Antibody variants against a Brevundimonas sigma factor domain protein

The starting design is an antibody Fv whose heavy-chain and light-chain loops sit across helices and a connecting loop of its target, an RNA polymerase sigma factor 70 region 4 type 2 domain-containing protein from Brevundimonas sp. All structures and binding outcomes here are computed predictions, untested by experiment.

Target sequence: MTTPKSRPKRRRARSSADVLKAAILRLPTNLRDVFVLHRFGGLTYGEIGSHLGIAPDAAEAAFATALARLARTVRICEE

Starting design: VH: QVQLQESGPGLVKPSETLSLTCTVSGFSLTYYPVHWVRQAPGKGLEWLGVIIHGGRTFYNTPFTSRLTISVDTSKNQFSLKLSSVTAADTAVYYCARRERTVLIHWGQGTLVTVSS VL: EIVLTQSPDFQSVTPKEKVTITCRASQSVSKSLHWYQQKPDQSPKLLIKHASESVSGIPSRFSGSGSGTDFTLTINSLEAEDAATYYCQQNWKSSYTFGQGTKLEIK

Folding the sequences together gives this model.
Amino acid sequence: MTTPKSRPKRRRARSSADVLKAAILRLPTNLRDVFVLHRFGGLTYGEIGSHLGIAPDAAEAAFATALARLARTVRICEE
Amino acid sequence: QVQLQESGPGLVKPSETLSLTCTVSGFSLTYYPVHWVRQAPGKGLEWLGVIIHGGRTFYNTPFTSRLTISVDTSKNQFSLKLSSVTAADTAVYYCARRERTVLIHWGQGTLVTVSS
Amino acid sequence: EIVLTQSPDFQSVTPKEKVTITCRASQSVSKSLHWYQQKPDQSPKLLIKHASESVSGIPSRFSGSGSGTDFTLTINSLEAEDAATYYCQQNWKSSYTFGQGTKLEIK
């Protein structure tokens, strides 16, 4: 009979915010830049495009990809 | 409570510079872009430009050579300067605060007449 | 440059009727299309955001639909207070642009 896993010493459980922050930081740079500029910077896709030198549809697609990856990461951590 | 109020001279002579101030309260200027929009009497809305955090500006193309939008955070003021005005620049001028990507909070507008 | 063309320019309508206003973009703006109402001598007021999303405090008789180049604002049962000019506005590019406006009057 295997013993139950003990809780790690010296580590506290991650909050939902800590998990999300870590996931954002692990995004590829191109996705992370678009996600941060849109979600936290409040820039439109056209403004992001002007800032990063990409078309607005590329910014929209990058944001959607970033969201999908973040949602998967959060779902995995909740399981 | 968010409030925006436009102010400036109501009459400007042709060829001179139109200069307006938008005084804002109830929010931090560094986190919320402010736009300028105008409306000639009996006409539609015309977007002029925006200044976003970090000081970057985006101007409507016909105005890129004449328009300057700026912010003074110490005074909670946004400014608009439009040079070389003509009668075609007679309009009600609005400032509007963007929330996320849409214009939710608008000032009451101020009429500027360009006339001798 | 993205041009927004509204139809009709003007419409005289009877209370309780359904009103439909269209906005056509010269190129795709995805869902980055918003609707504003402006009553006489007042500042514009946001009605619908992102083509079809409701805005807090706006009566449910206002709805929006569309994506890409063709968009519709619908007022399902017109009220006398809805007499106003209506504008579509895009922010897909770095510039914001407005349609020319649609004026609604009550018969």

Residues are numbered sequentially along each chain, not by an antibody scheme. The heavy chain meets target Leu43, Thr44, Glu47 and Ser50, while the light chain covers target Thr44 to Gly46 and reaches Pro56, Asp57 and Glu60. Each variant is made from the running best, initially this design, and compared with it.

What does heavy-chain p.Arg98Ile do, given that this CDR-H3 arginine forms a salt bridge with target Glu47? It is predicted to impair binding severely. No reliable bound arrangement emerges, probably because isoleucine has neither the reach nor the positive charge to pair with the glutamate.

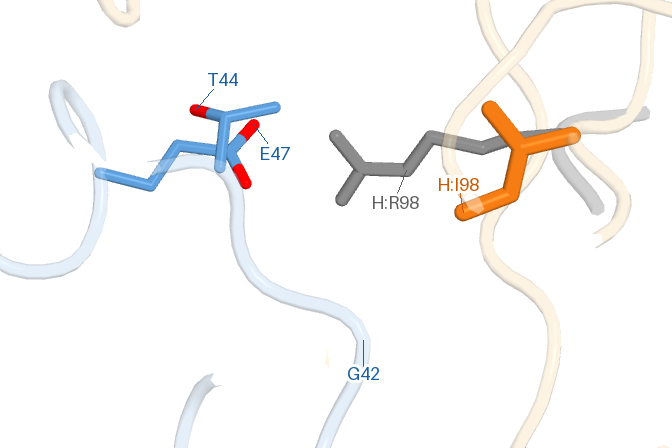
Heavy-chain p.Arg98Ile is overlaid on the earlier pose, with the old side chain gray, the new one orange and target Gly42, Thr44 and Glu47 blue. Dashes in these pictures mark polar contacts in a single prediction; only those that persist from model to model count as bonds in the text.

How does heavy-chain p.Arg56Leu + p.Phe58Asn fare in CDR-H2, where the arginine touches target Ser50 and hydrogen-bonds to its backbone, and the phenylalanine lies against target Glu47 and Ser50? The modelled interaction gets much weaker. The antibody's placement becomes uncertain, and losing the hydrogen-bond donor, the aromatic surface or both could be responsible.

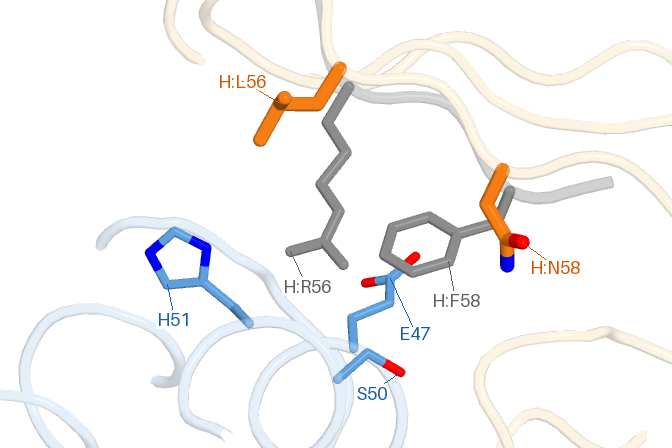
Heavy-chain p.Arg56Leu + p.Phe58Asn is shown beside target Glu47, Ser50 and His51.

What follows from heavy-chain p.Arg98Ser + light-chain p.Asn91Tyr, which replaces the partner of target Glu47 and a CDR-L3 asparagine resting on target Thr44? The predicted effect is strongly negative, with no dependable pose. The missing salt bridge may be explanation enough, so the bulkier tyrosine cannot be judged separately.

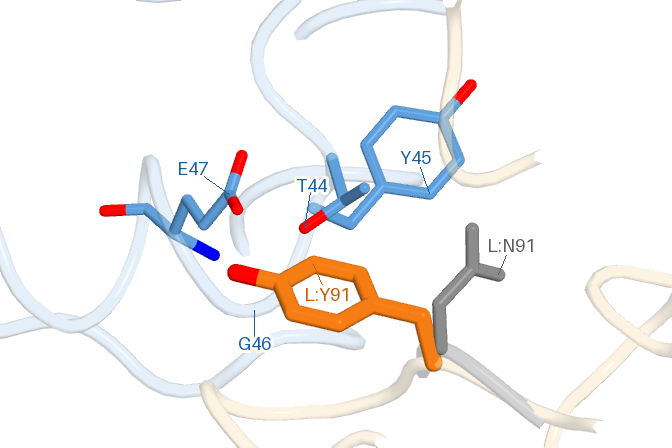
Light-chain p.Asn91Tyr is overlaid on the earlier pose near target Thr44, Tyr45, Gly46 and Glu47.

What about heavy-chain p.Arg98Ala + p.Arg100Gly, where the first arginine pairs with target Glu47 and the second sits near the like charge of target Arg39? This variant is predicted to impair binding greatly and cannot be placed with confidence. Any relief from repulsion seems too small to offset the lost charge pair, and glycine may also loosen CDR-H3.

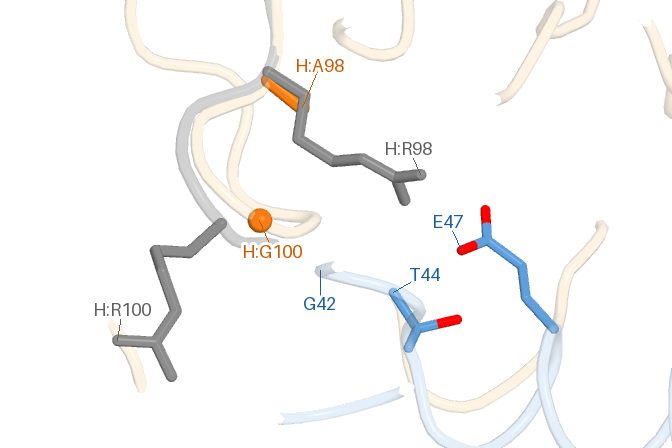
Heavy-chain p.Arg98Ala + p.Arg100Gly is overlaid on the earlier pose near target Gly42, Thr44 and Glu47.

How does the interface respond to heavy-chain p.Phe58His + p.Thr101Tyr, when the phenylalanine contacts target Glu47 and Ser50 and the CDR-H3 threonine contacts target Thr44? The modelled interaction gets stronger, and both edits enter the running best.

Heavy-chain Tyr101 hydrogen-bonds to the backbone and side chain of target His38 and nestles against His38, Gly42 and Leu43, while heavy-chain His58 only grazes target Glu47 and Ser50. Elsewhere, light-chain Ser94 gains contact with target Glu47, heavy-chain Arg56 stops packing against target Ser50, and heavy-chain Arg100 is no longer close to target Arg39. The tyrosine's broad ring and far-reaching hydroxyl plausibly explain the gain, but neither edit is tested alone.

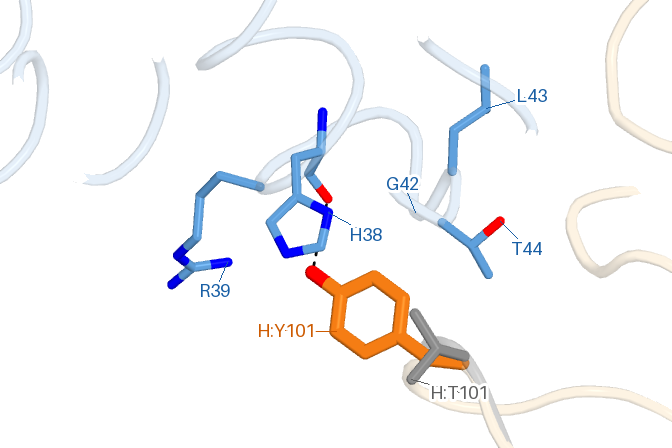
Heavy-chain p.Thr101Tyr is shown with target His38, Arg39, Gly42, Leu43 and Thr44.

What happens with heavy-chain p.Arg98Tyr + light-chain p.Lys93Tyr, replacing the arginine paired with target Glu47 and a CDR-L3 lysine that brushes target Thr44, Gly46 and Pro56? The modelled interaction becomes far weaker, leaving no trustworthy contacts to inspect. Tyrosine can donate a hydrogen bond, but it is neutral and probably a poor substitute for arginine opposite the glutamate. The light-chain edit's share is unknown.

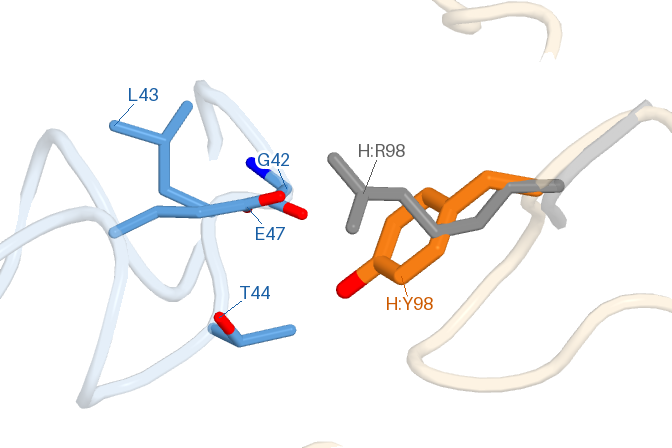
Heavy-chain p.Arg98Tyr is overlaid on the earlier pose near target Gly42, Leu43, Thr44 and Glu47.

Where does heavy-chain p.Arg98His + light-chain p.Ser30Arg lead, given the arginine's salt bridge to target Glu47 and the CDR-L1 serine's hydrogen bond to target Glu60? It has a large negative predicted effect, and the pose is unresolved. Histidine is shorter than arginine and mostly uncharged, while the new light-chain arginine may be too bulky despite its complementary charge. Either could contribute.

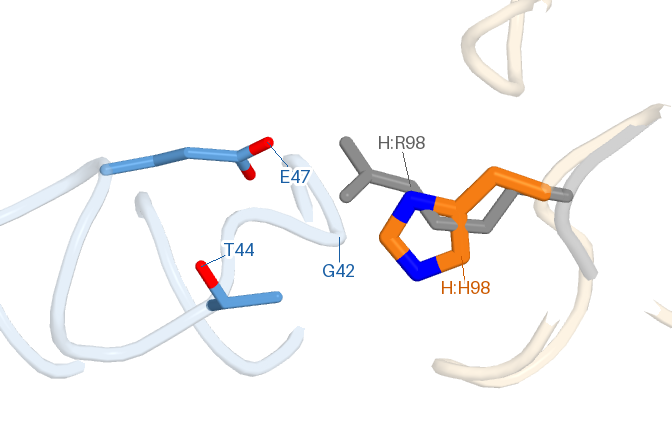
Heavy-chain p.Arg98His is overlaid on the earlier pose near target Gly42, Thr44 and Glu47.

What does light-chain p.Lys93Glu do by reversing the charge of a residue in faint contact with target Thr44, Gly46 and Pro56? It is predicted to improve binding and is carried forward. The glutamate still skims target Thr44 and Gly46 but no longer Pro56. These contacts do not explain the gain, which might reflect longer-range electrostatics or the shape of CDR-L3.

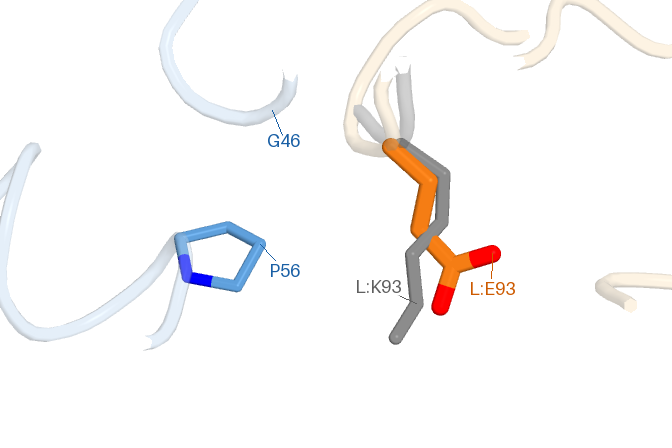
Light-chain p.Lys93Glu is shown beside target Gly46 and Pro56.

How does heavy-chain p.Arg98Gln + light-chain p.Trp92Arg compare? The old arginine pairs with target Glu47, and the CDR-L3 tryptophan spreads over target Tyr45, Pro56, Asp57 and Glu60, with a backbone-to-backbone hydrogen bond to Gly46. The modelled interaction weakens sharply, and no convincing complex results. Giving up a charge pair and a wide aromatic surface together is the likely cause, though their costs cannot be separated.

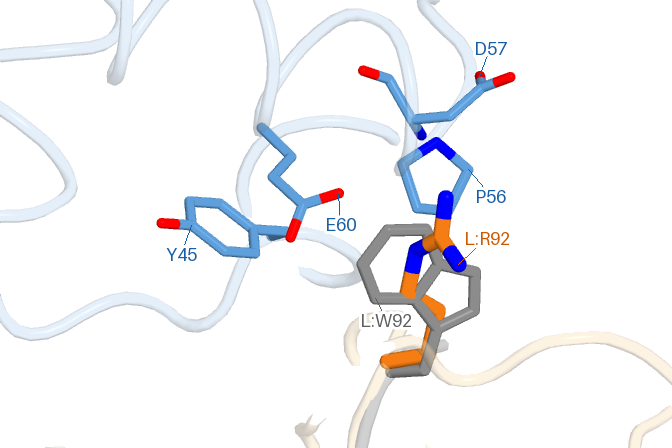
Light-chain p.Trp92Arg is overlaid on the earlier pose near target Tyr45, Pro56, Asp57 and Glu60.

What comes of heavy-chain p.His58Phe + p.Tyr101Thr, which restores the starting residues where histidine grazes target Glu47 and Ser50, and tyrosine bonds to target His38 and now touches Gly42, Leu43 and Thr44? The predicted effect is negative. Phenylalanine regains closer contact with target Glu47 and Ser50, but threonine reaches only Thr44. This suggests that the contacts around target His38 are worth more than the recovered packing, although the edits again travel together.

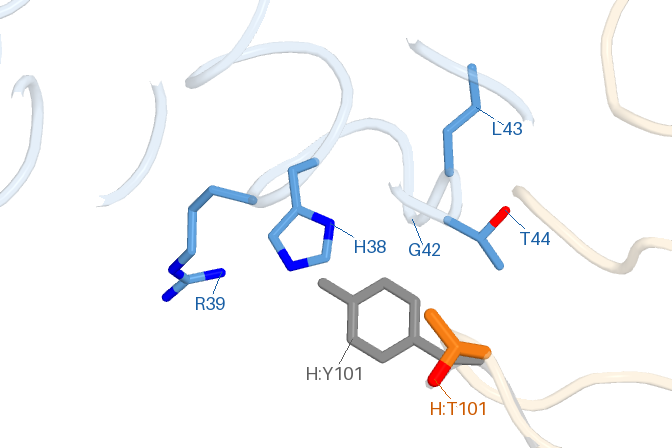
Heavy-chain p.Tyr101Thr is shown with target His38, Arg39, Gly42, Leu43 and Thr44.

What is the effect of heavy-chain p.Arg98Ala + light-chain p.Ser94Ala, when both old residues meet target Glu47, the arginine by a salt bridge and the CDR-L3 serine by packing? The pair is predicted to impair binding heavily, and the bound geometry is uncertain. Alanines offer the carboxylate no polar partner, but losing the arginine could account for this without the serine mattering.

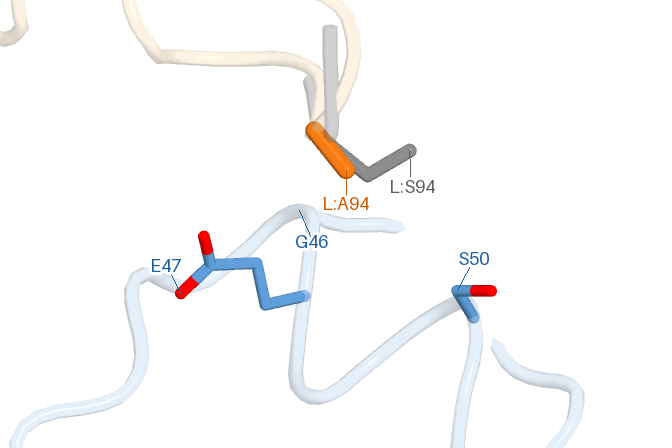
Light-chain p.Ser94Ala is overlaid on the earlier pose near target Gly46, Glu47 and Ser50.

How does light-chain p.Ser30Thr fare at the serine that hydrogen-bonds to target Glu60? The modelled interaction gets much weaker, with no reliable placement on the target. Threonine keeps a hydroxyl, so its extra methyl group may crowd the site or turn that hydroxyl away.

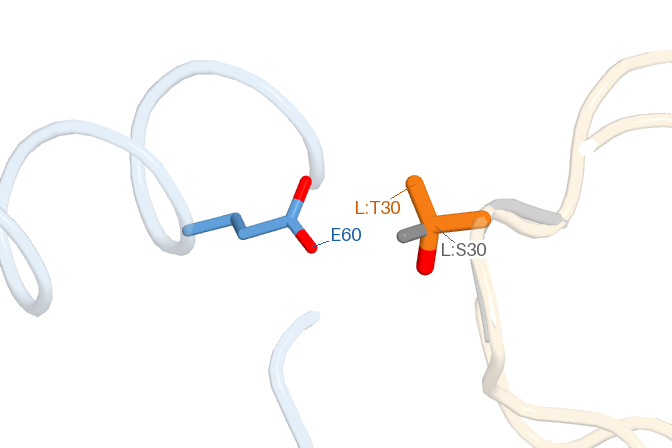
Light-chain p.Ser30Thr is overlaid on the earlier pose near target Glu60.

What happens under heavy-chain p.Arg98Ala + p.Tyr101Thr, which alters the salt bridge to target Glu47 and the ring lying against target His38, Gly42, Leu43 and Thr44? The predicted effect is severely negative. No pose is well supported, presumably because the shortened side chains leave CDR-H3 with little hold on either side of the target loop.

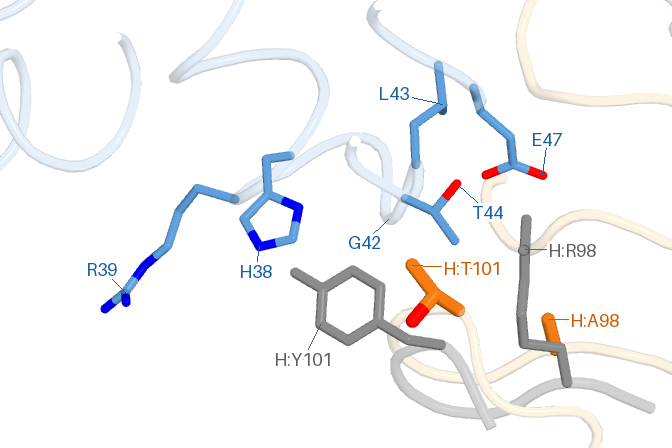
Heavy-chain p.Arg98Ala + p.Tyr101Thr is shown with target His38, Arg39, Gly42, Leu43, Thr44 and Glu47.

And what of heavy-chain p.Arg98Ser + p.Tyr101Thr, at those same partners of target Glu47 and His38? It is also predicted to impair binding greatly, and its position stays unsettled. Both new side chains carry hydroxyls, but they are probably too short to replace the original bonds.

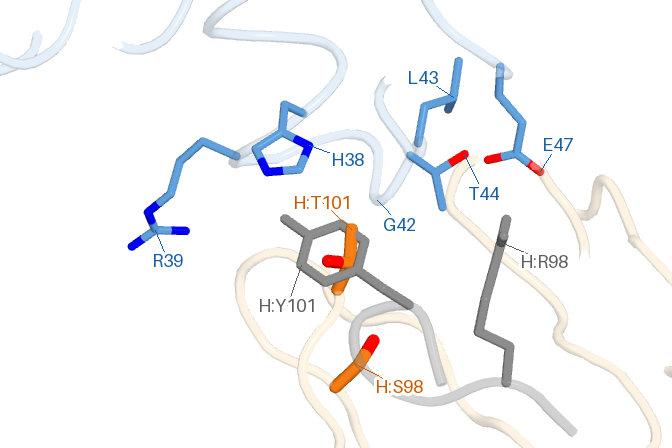
Heavy-chain p.Arg98Ser + p.Tyr101Thr is shown with target His38, Arg39, Gly42, Leu43, Thr44 and Glu47.

What does heavy-chain p.Ile52Phe do at a CDR-H2 isoleucine that, in the running best, rests against target Glu47? Predicted binding is about the same, so isoleucine stays. Phenylalanine meets the same glutamate, suggesting that there is room for a ring but little for it to gain.

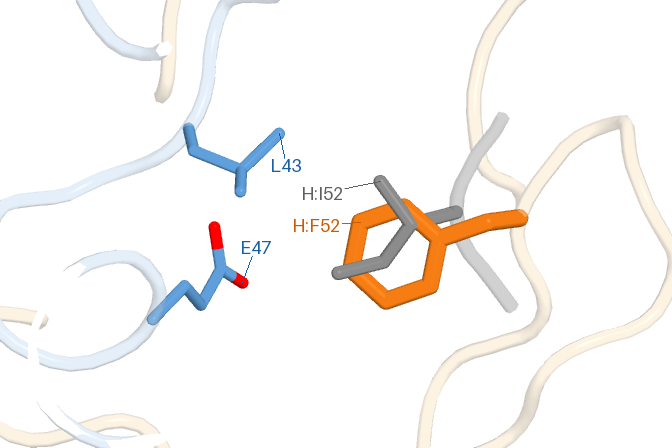
Heavy-chain p.Ile52Phe is shown beside target Leu43 and Glu47.

How does light-chain p.Ser30Asn compare with the serine hydrogen-bonded to target Glu60? The modelled interaction is far weaker. Asparagine still makes a hydrogen bond to that glutamate, so the contacts do not explain the drop. Taken with the threonine result, it hints that this position needs a small side chain as well as a donor.

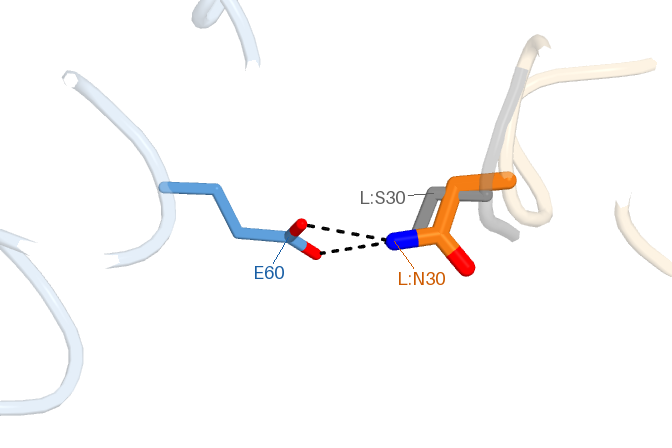
Light-chain p.Ser30Asn is shown beside target Glu60.

What results from heavy-chain p.Val34Met + light-chain p.Tyr96His, where the CDR-H1 valine has no steady target contact and the CDR-L3 tyrosine now only brushes target Thr44 and Glu47? The predicted effect is positive, and both edits are kept. Methionine likewise makes no lasting contact, histidine retains the same faint ones, and heavy-chain Tyr101 loses its packing against target Thr44. Nothing in these contacts accounts for the gain. Better support of the antibody's loops is possible, but neither edit can be credited alone.

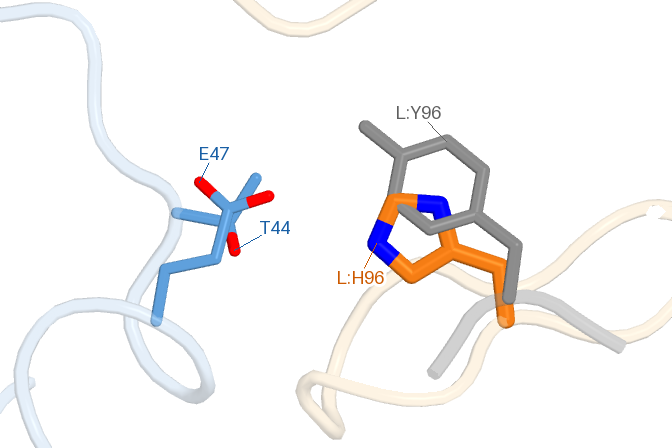
Light-chain p.Tyr96His is shown beside target Thr44 and Glu47.

The overall best design carries heavy-chain p.Val34Met + p.Phe58His + p.Thr101Tyr and light-chain p.Lys93Glu + p.Tyr96His. Its modelled interaction is much stronger than that of the start, and its interface is predicted with moderate confidence.

Final design: VH: QVQLQESGPGLVKPSETLSLTCTVSGFSLTYYPMHWVRQAPGKGLEWLGVIIHGGRTHYNTPFTSRLTISVDTSKNQFSLKLSSVTAADTAVYYCARRERYVLIHWGQGTLVTVSS VL: EIVLTQSPDFQSVTPKEKVTITCRASQSVSKSLHWYQQKPDQSPKLLIKHASESVSGIPSRFSGSGSGTDFTLTINSLEAEDAATYYCQQNWESSHTFGQGTKLEIK

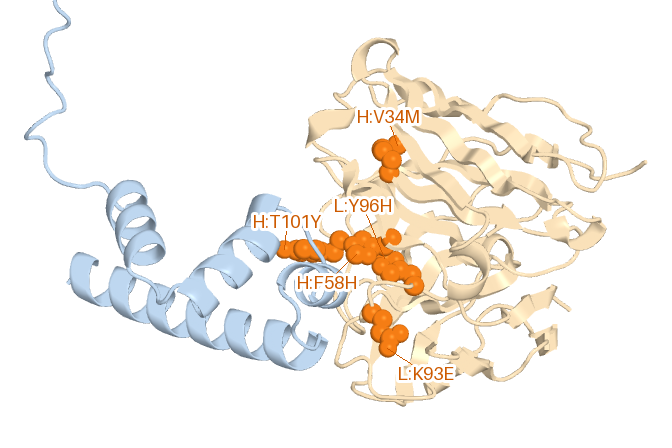
The whole final complex shows the target in pale blue and the antibody in pale orange, with side chains that differ from the start as orange spheres.

The predictions favor a binder that surrounds the target's Gly42 to Thr44 loop and gives the nearby glutamates well-fitted partners. Target Glu47 is best served by a long, positive side chain, heavy-chain Arg98, and target Glu60 by a small hydrogen-bond donor, light-chain Ser30. Aromatic residues supply broad contact: light-chain Trp92 covers the patch around target Tyr45 and Pro56, and heavy-chain Tyr101 lies along the loop while bonding to target His38. Around this core, heavy-chain Ile52, His53, Arg56 and His58 meet target Leu43, Gly41, His51 and Glu47 respectively, and light-chain Asn91 and Ser94 meet target Thr44 and Glu47.

The predictions also favor glutamate over lysine at light-chain position 93, heavy-chain His58 together with Tyr101, and heavy-chain Met34 together with light-chain His96. Extra bulk at heavy-chain position 52 brings no predicted benefit. The clearest things to avoid are removing the charge of heavy-chain Arg98 and enlarging light-chain Ser30, even with a similar polar residue. Replacing light-chain Trp92 or heavy-chain Arg56 also looks risky, though that evidence comes only from combined edits.